# Side-chain edits in a minibinder for LolB

The target is the outer-membrane lipoprotein LolB from Chitinilyticum.

Target sequence: MREWLALFSVLVLAACAQLPSAPPSGYALSGKLSIRDARQSQQAMFGWQASAQEDRISIDSPLGQTLAALTIRYDDDGLPLSALFEQGGEMVQAADDPEALLKDLTGLSLPLEGLRWWLRGEVSPFTPAERHEQEGTVTLRQDGWTIEARDFRPLGKRQQPYRIQANRDDLQLRIVITDAIDNPTSELPSAP

Starting minibinder: MTLKEAFEKMYELFKKEMKEDFKEDPGFFSDEEYKKIFADNLEDVKNPKYSKYYKLYLEAKEK

Predicted structure:
Amino acid sequence: MREWLALFSVLVLAACAQLPSAPPSGYALSGKLSIRDARQSQQAMFGWQASAQEDRISIDSPLGQTLAALTIRYDDDGLPLSALFEQGGEMVQAADDPEALLKDLTGLSLPLEGLRWWLRGEVSPFTPAERHEQEGTVTLRQDGWTIEARDFRPLGKRQQPYRIQANRDDLQLRIVITDAIDNPTSELPSAP
Amino acid sequence: MTLKEAFEKMYELFKKEMKEDFKEDPGFFSDEEYKKIFADNLEDVKNPKYSKYYKLYLEAKEK
Repeated sequence: MREWLALFSVLVLAACAQLPSAPPSGYALSGKLSIRDARQSQQAMFGWQASAQEDRISIDSPLGQTLAALTIRYDDDGLPLSALFEQGGEMVQAADDPEALLKDLTGLSLPLEGLRWWLRGEVSPFTPAERHEQEGTVTLRQDGWTIEARDFRPLGKRQQPYRIQANRDDLQLRIVITDAIDNPTSELPSAP
Repeated sequence: MTLKEAFEKMYELFKKEMKEDFKEDPGFFSDEEYKKIFADNLEDVKNPKYSKYYKLYLEAKEK
């Protein structure tokens, strides 16, 4: 039985090293977004810090008042586990549906699960997708969205698009990145 | 400058910045939409955290 304890200890150490060191890896983006649907047009500023287990998202009014700040946590497969709304610097409200909570707080209908990937010019690994690249433009089709990513600039070891357009039915989204930071350990826990 | 003049200056700065940021889709918002978006958020200029617009507000308020 002592041999089982040693093997078990090794497994526990490996698991702990993987979980607590999650990650500086990922990206931090900030910028502006414009959104239109059938009834209204809206503008906001945003920040998005993404990692293997966590996204921290802030949405500000066009003139700089914070409207919402959310932290979304993910399981080991990259699926959403929880979302917490921040107020006054503290996480104070859990949400089962973070996109619905964000819409209630800001009026914005943002496709958060897709945007986690599309902001990099990549497709989500969880649903069927198409990706095409031509003359500096990357076009994505996924979940009924058509996304165009342009103005790619070096960011660490990857290319970051600074302009993203996304359309689905009557919902139109335009994104400009104004600042981008790539973690030196840019090993995002992305699917395949 | 008057408060009215300050708001007009703030609006022109706002519109110029938005048009430059989104210049690849210049028809995404009409001028009326830019005005509405600015007007709906105008009270934010009174918040000192937003120093870019707050300085213009203070200058006009003191006159």

All structures were computer models of the binder with its target, and all outcomes were predicted from them, not measured.

## Step 1: F14H+F29Q

The binder's F14, in its first helix, lay against target loop residues P62 and L63, while F29, in the following loop, covered target strand residues S34 and S41. The calculation strongly disfavored this pair of edits. The variant could not be placed reliably on the target. Replacing phenyl rings with more polar groups probably cost nonpolar contact, although neither edit could be blamed individually.

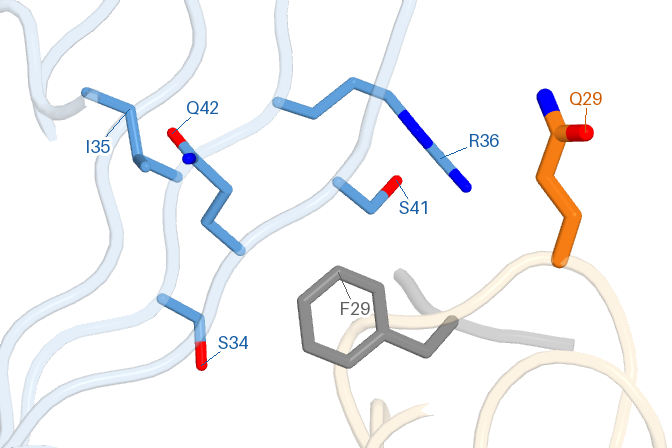
F29Q near target S34, R36 and S41, overlaid on the earlier pose, with the old side chain gray, the new one orange and target residues blue. These views use one predicted model apiece and draw its polar contacts as dashes; the text goes by what most predictions agree on, which may be fewer bonds.

## Step 2: F38N

F38, in the binder's second helix, rested on target L63. Asparagine in its place was heavily disfavored, and no dependable binding arrangement emerged. A small amide is a poor partner for leucine, so the edit likely removed useful hydrophobic cover and may also have unsettled the helix.

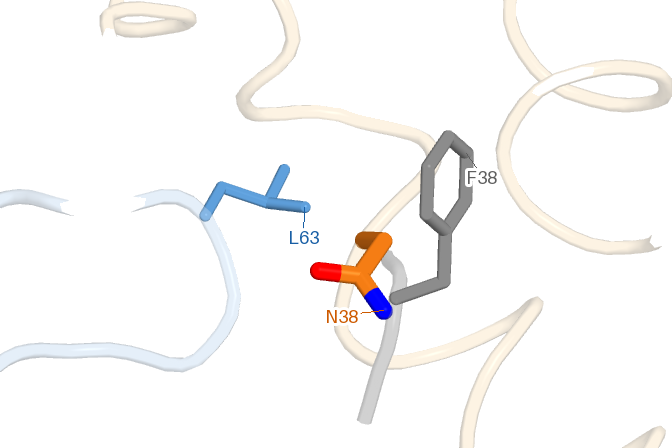
F38N beside target L63, overlaid on the earlier pose.

## Step 3: D25N

The binder's loop residue D25 formed a salt bridge with target R174. The calculation disfavored the edit and left the binder's position uncertain. Asparagine keeps nearly the shape of aspartate but lacks its charge, which suggested that attraction to the arginine mattered.

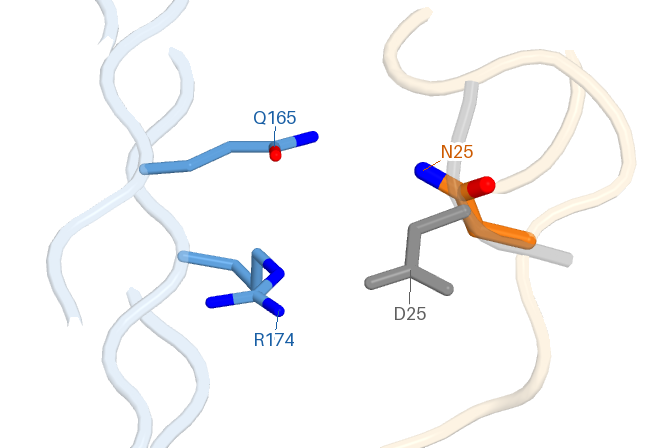
D25N with target Q165 and R174, overlaid on the earlier pose.

## Step 4: D21N

D21, in the binder's first helix, lay against target K32, formed a salt bridge with it, and made a backbone hydrogen bond to target R163. This edit was disfavored by the calculation. With no trustworthy complex to inspect, the cause was unclear: asparagine may have kept the cost of enclosing a polar group without a charge to repay it.

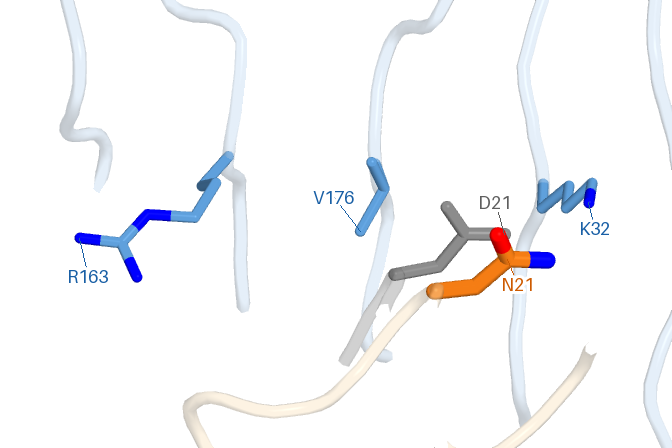
D21N with target K32, R163 and V176.

## Step 5: E33K

From the binder's second helix, E33 made a salt bridge to target R36 and touched target S41, with which it shared a hydrogen bond. The charge reversal was disfavored, and the model did not settle on a convincing placement. Lysine would face the arginine with a like charge, plausibly turning attraction into repulsion.

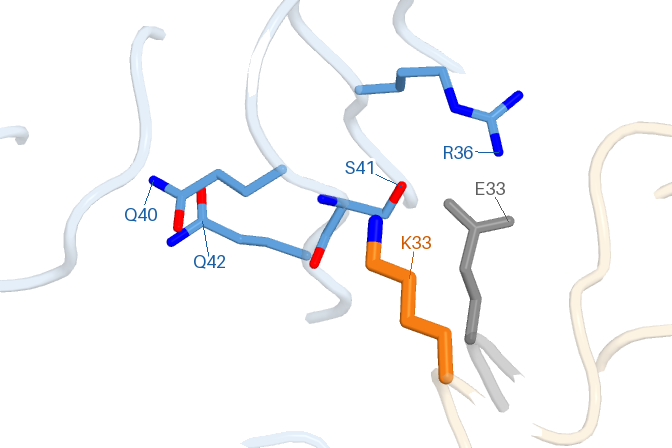
E33K near target R36 and S41, overlaid on the earlier pose.

## Step 6: D44R+V45T

In a later binder loop, D44 hydrogen-bonded to target S61 and touched target L63 and Q65; its neighbor V45 only grazed L63. Together the edits were strongly disfavored by the calculation. The binding geometry became unreliable. A long, positive arginine may have fitted poorly, or threonine may have brought an unwelcome hydroxyl near the leucine, but the effects could not be separated.

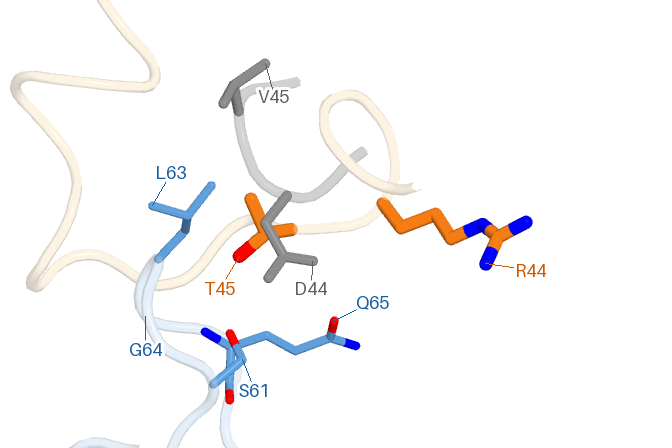
D44R+V45T near target S61, L63 and Q65, overlaid on the earlier pose.

## Step 7: E17R+D21I

The binder's E17 and D21, a helical turn apart, both formed salt bridges with target K32, and D21 also made its backbone hydrogen bond to target R163. The calculation came out heavily against the combination, finding no credible docking. Removing both acids and placing a positive charge near K32 probably spoiled the local electrostatics, though branched isoleucine could also have crowded the site.

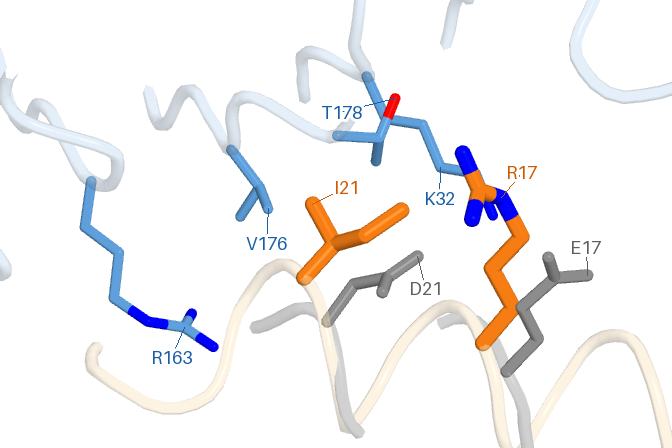
E17R+D21I near target K32, R163 and V176, overlaid on the earlier pose.

## Step 8: F22R+E24D

F22, late in the binder's first helix, sat across target strand residues K32, L33, S34, R174, I175 and V176. The binder's loop residue E24 lay along target R163 and formed a salt bridge with it. This pair was strongly disfavored, with no reliable complex predicted. Arginine likely suited a partly nonpolar site flanked by positive charges poorly, and the shorter aspartate may have struggled to reach R163.

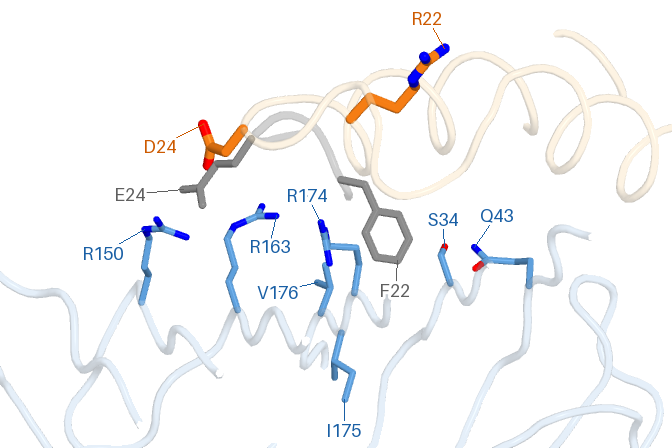
F22R+E24D near target S34, R163, R174 and V176, overlaid on the earlier pose.

## Step 9: M18W

M18, in the binder's first helix, touched target K32 and Q43. The calculation strongly favored tryptophan, and this variant replaced the starting design as the current lead.

W18 kept those partners and also reached target A44, M45 and P62. Its broad indole ring apparently filled space between the target's strands and loop that methionine had left open. Elsewhere, binder F29 gained contact with target R36 and Q43, while binder Y50 lost contact with target Q65.

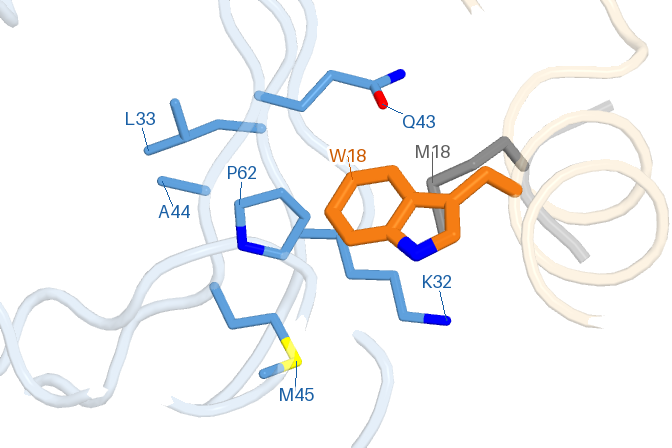
M18W among target K32, Q43, A44, M45 and P62.

## Step 10: F22L+D44Q

In the current lead, which carried W18, binder F22 contacted target K32, L33, S34, R174 and V176, whereas binder D44 merely brushed target Q65. The two edits were heavily disfavored by the calculation.

Q44 hydrogen-bonded to target S61 and Q65, but L22 retained only V176. Binder W18 also lost target A44, and binder E24 came near the like-charged target D151. The shrunken footprint at position 22 seemed the likelier cause, although the pairing left this unproven.

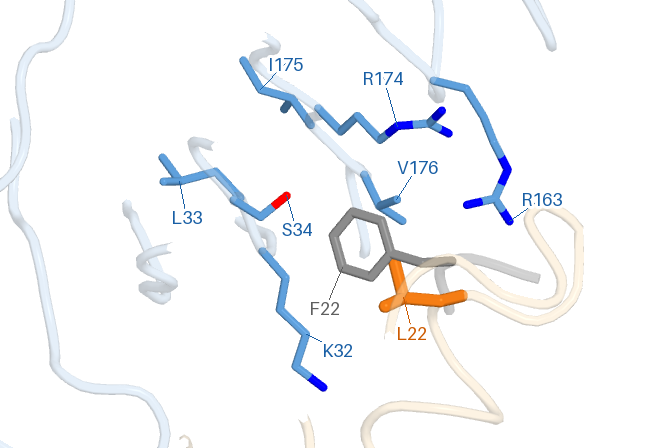
F22L with target K32, S34, R174 and V176.

## Step 11: F28S

The binder's loop residue F28 lay over target S34, R36, Q172 and R174 and made a backbone hydrogen bond to R36. Serine was strongly disfavored.

S28 made only glancing contact with the arginines, and the salt bridges from binder E17 to target K32 and binder E24 to target R163 disappeared. An aromatic ring can lie flat against arginine side chains, and this one probably helped seat the neighboring binder residues as well.

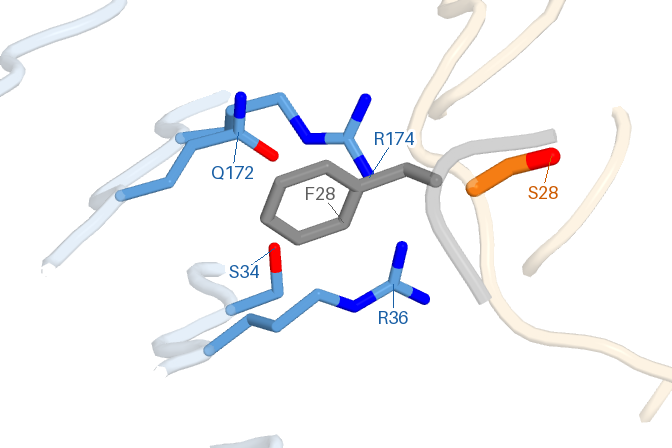
F28S with target S34, R36, Q172 and R174.

## Step 12: F14Y

Binder F14 rested against target P62 and L63. Adding a hydroxyl to its ring was favored by the calculation, and the current lead now carried F14Y+M18W.

Y14 still touched L63, and it now met target Q43 and hydrogen-bonded to it. Binder Y50 also regained target Q65. Tyrosine likely worked because it preserved the large ring, unlike the histidine of step 1, while offering a polar tip to the glutamine.

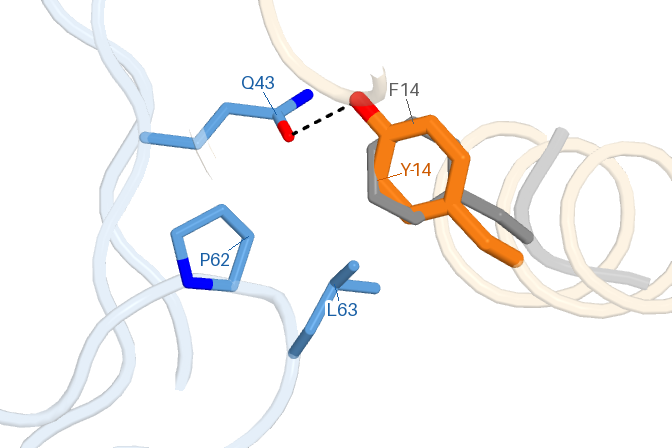
F14Y with target Q43, P62 and L63.

## Step 13: F22W

Binder F22 spanned target K32 to S34 and R174 to V176. The calculation strongly disfavored enlarging it to tryptophan.

W22 touched K32, R174 and V176 but lost L33, S34 and I175. Binder E24 and F29 also lost close contact with target R163 and I35, respectively. The indole was probably too bulky to settle as phenylalanine had, so a larger side chain covered less of the site.

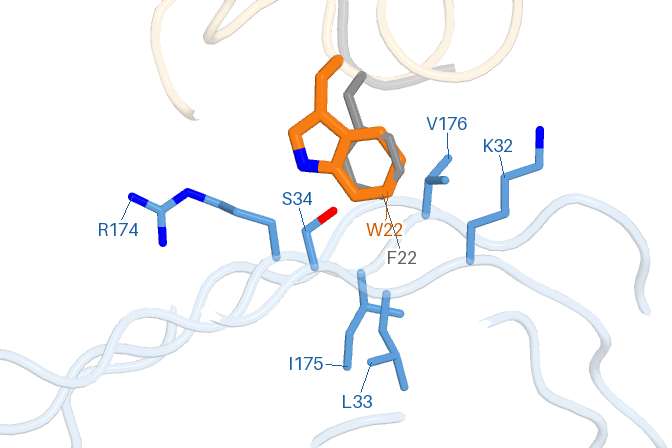
F22W with target K32 to S34 and R174 to V176.

## Step 14: D44N

In the current lead, binder D44 hydrogen-bonded to target S61 and touched target Q65. The neutral amide was disfavored by the calculation.

N44 stayed against Q65 but lost the hydrogen bond, while binder F29 lost target I35 and binder Y50 lost target G64. Carboxylate may have been the better acceptor for serine, but the contacts did not establish that this bond explained the result.

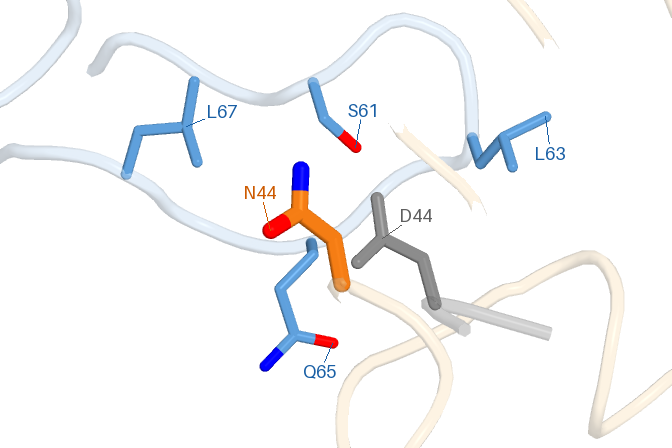
D44N with target S61, L63 and Q65.

## Step 15: K15I+D44N

K15, in the binder's first helix, had no lasting contact with the target; binder D44 met target S61 and Q65 as before. The calculation neither favored nor disfavored the pair, and the current lead was retained.

I15 stayed clear of the target, and N44 again lacked the S61 bond. Binder K46 gained a backbone-to-backbone hydrogen bond with target L63, while binder Y14 lost L63 and binder W18 lost target A44 and M45. These shifts did not clearly explain the difference from step 14, but they suggested that the S61 bond was dispensable.

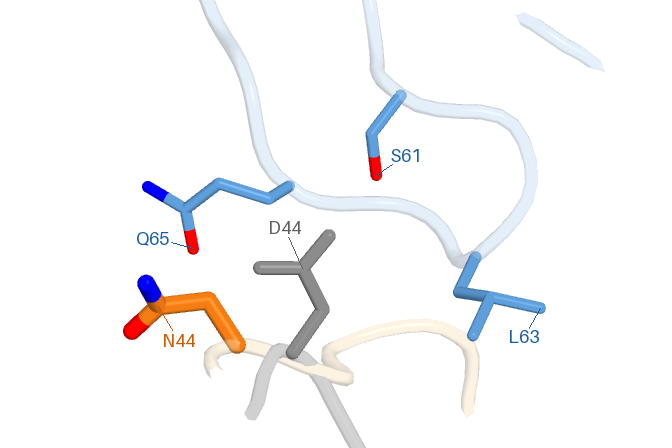
D44N with target S61, L63 and Q65.

## Step 16: L3E+D21A

L3, near the start of the binder's first helix, had no persistent target partner. Binder D21 had its contact and salt bridge with target K32 and its backbone hydrogen bond to target R163. The calculation favored this combination, and both edits joined the current lead.

E3 remained away from the target. A21 gave up the salt bridge but kept the K32 contact and the backbone bond. Binder E17 drew against K32 and binder Y50 reached target L63, while binder N41 lost L63 and binder D44 lost target S61 and Q65.

Small, helix-friendly alanine may have fitted where asparagine and isoleucine did not, with E17 still balancing the lysine's charge. Glutamate near the helix's amino end could also have stabilized the fold, so neither edit alone could take the credit.

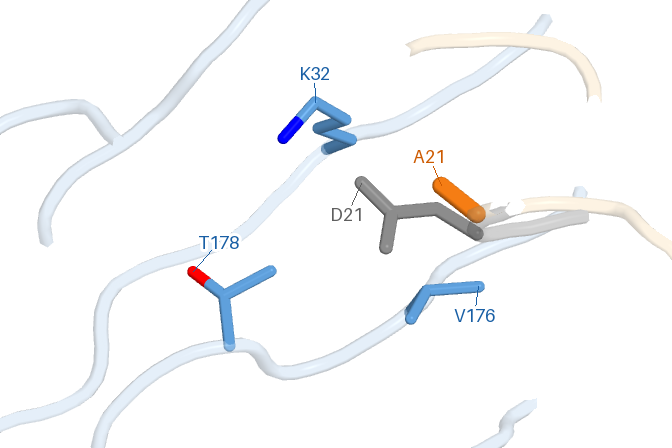
D21A with target K32, V176 and T178.

## Step 17: K15I

Binder K15 still made no sustained contact with the target. The calculation was essentially indifferent to isoleucine, and the edit was not carried forward. I15 likewise found no partner, and a new contact between binder N47 and target L63 brought no evident benefit. The position probably lay outside the working interface.

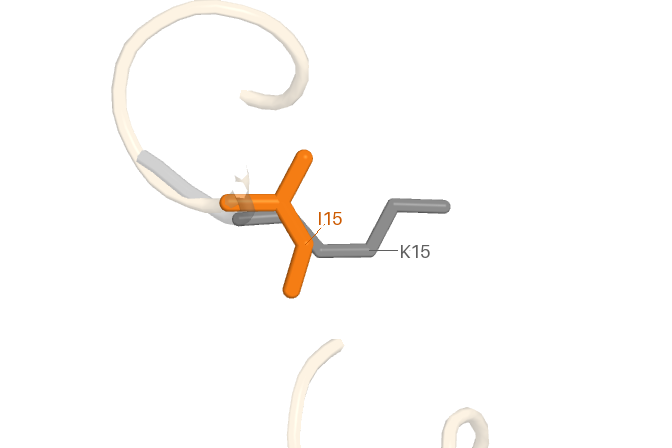
K15I, with no target residue close enough to be drawn.

## The resulting design

The best design overall came from step 16 and carried L3E+F14Y+M18W+D21A. The calculation strongly favored it over the starting design and predicted its interface with confidence.

Final minibinder: MTEKEAFEKMYELYKKEWKEAFKEDPGFFSDEEYKKIFADNLEDVKNPKYSKYYKLYLEAKEK

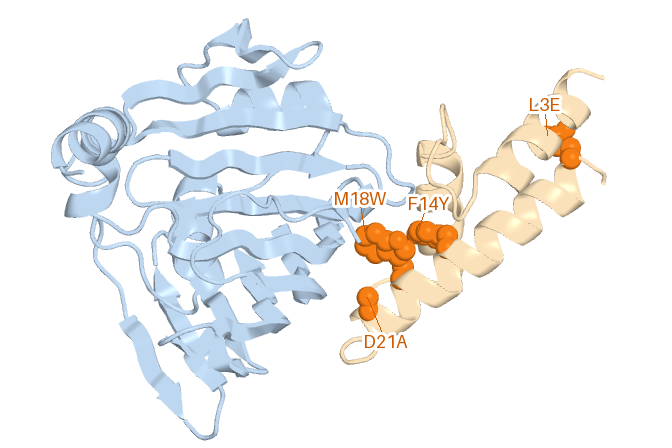
The whole final complex, with the target pale blue, the binder pale orange and the side chains that differ from the start as orange spheres.

## What LolB wants from a binder

The predictions favored aromatic side chains matched to their individual sites. Tryptophan at binder position 18 bridged the target's strands and P62, and tyrosine at 14 combined contact with target L63 and a hydrogen bond to target Q43. Phenylalanine was preferred at binder 22 over target V176 and its neighbors, at 28 against target R36 and R174, and at 38 on target L63. Binder F29 also covered the strands, though it was never edited alone.

Around these rings, the predictions favored acids facing the target's positive charges, most clearly binder D25 at target R174 and binder E33 at target R36. Binder E17 at target K32 and binder E24 at target R163 fitted this pattern on less direct evidence. Not every salt bridge was needed: alanine at binder 21 was favored alongside L3E. No replacement improved on binder D44, although its contacts came and went.

The changes to avoid, by these predictions, were trading interface rings for small polar groups, placing positive charges opposite the target's lysine and arginines, and making position 22 bulkier than phenylalanine.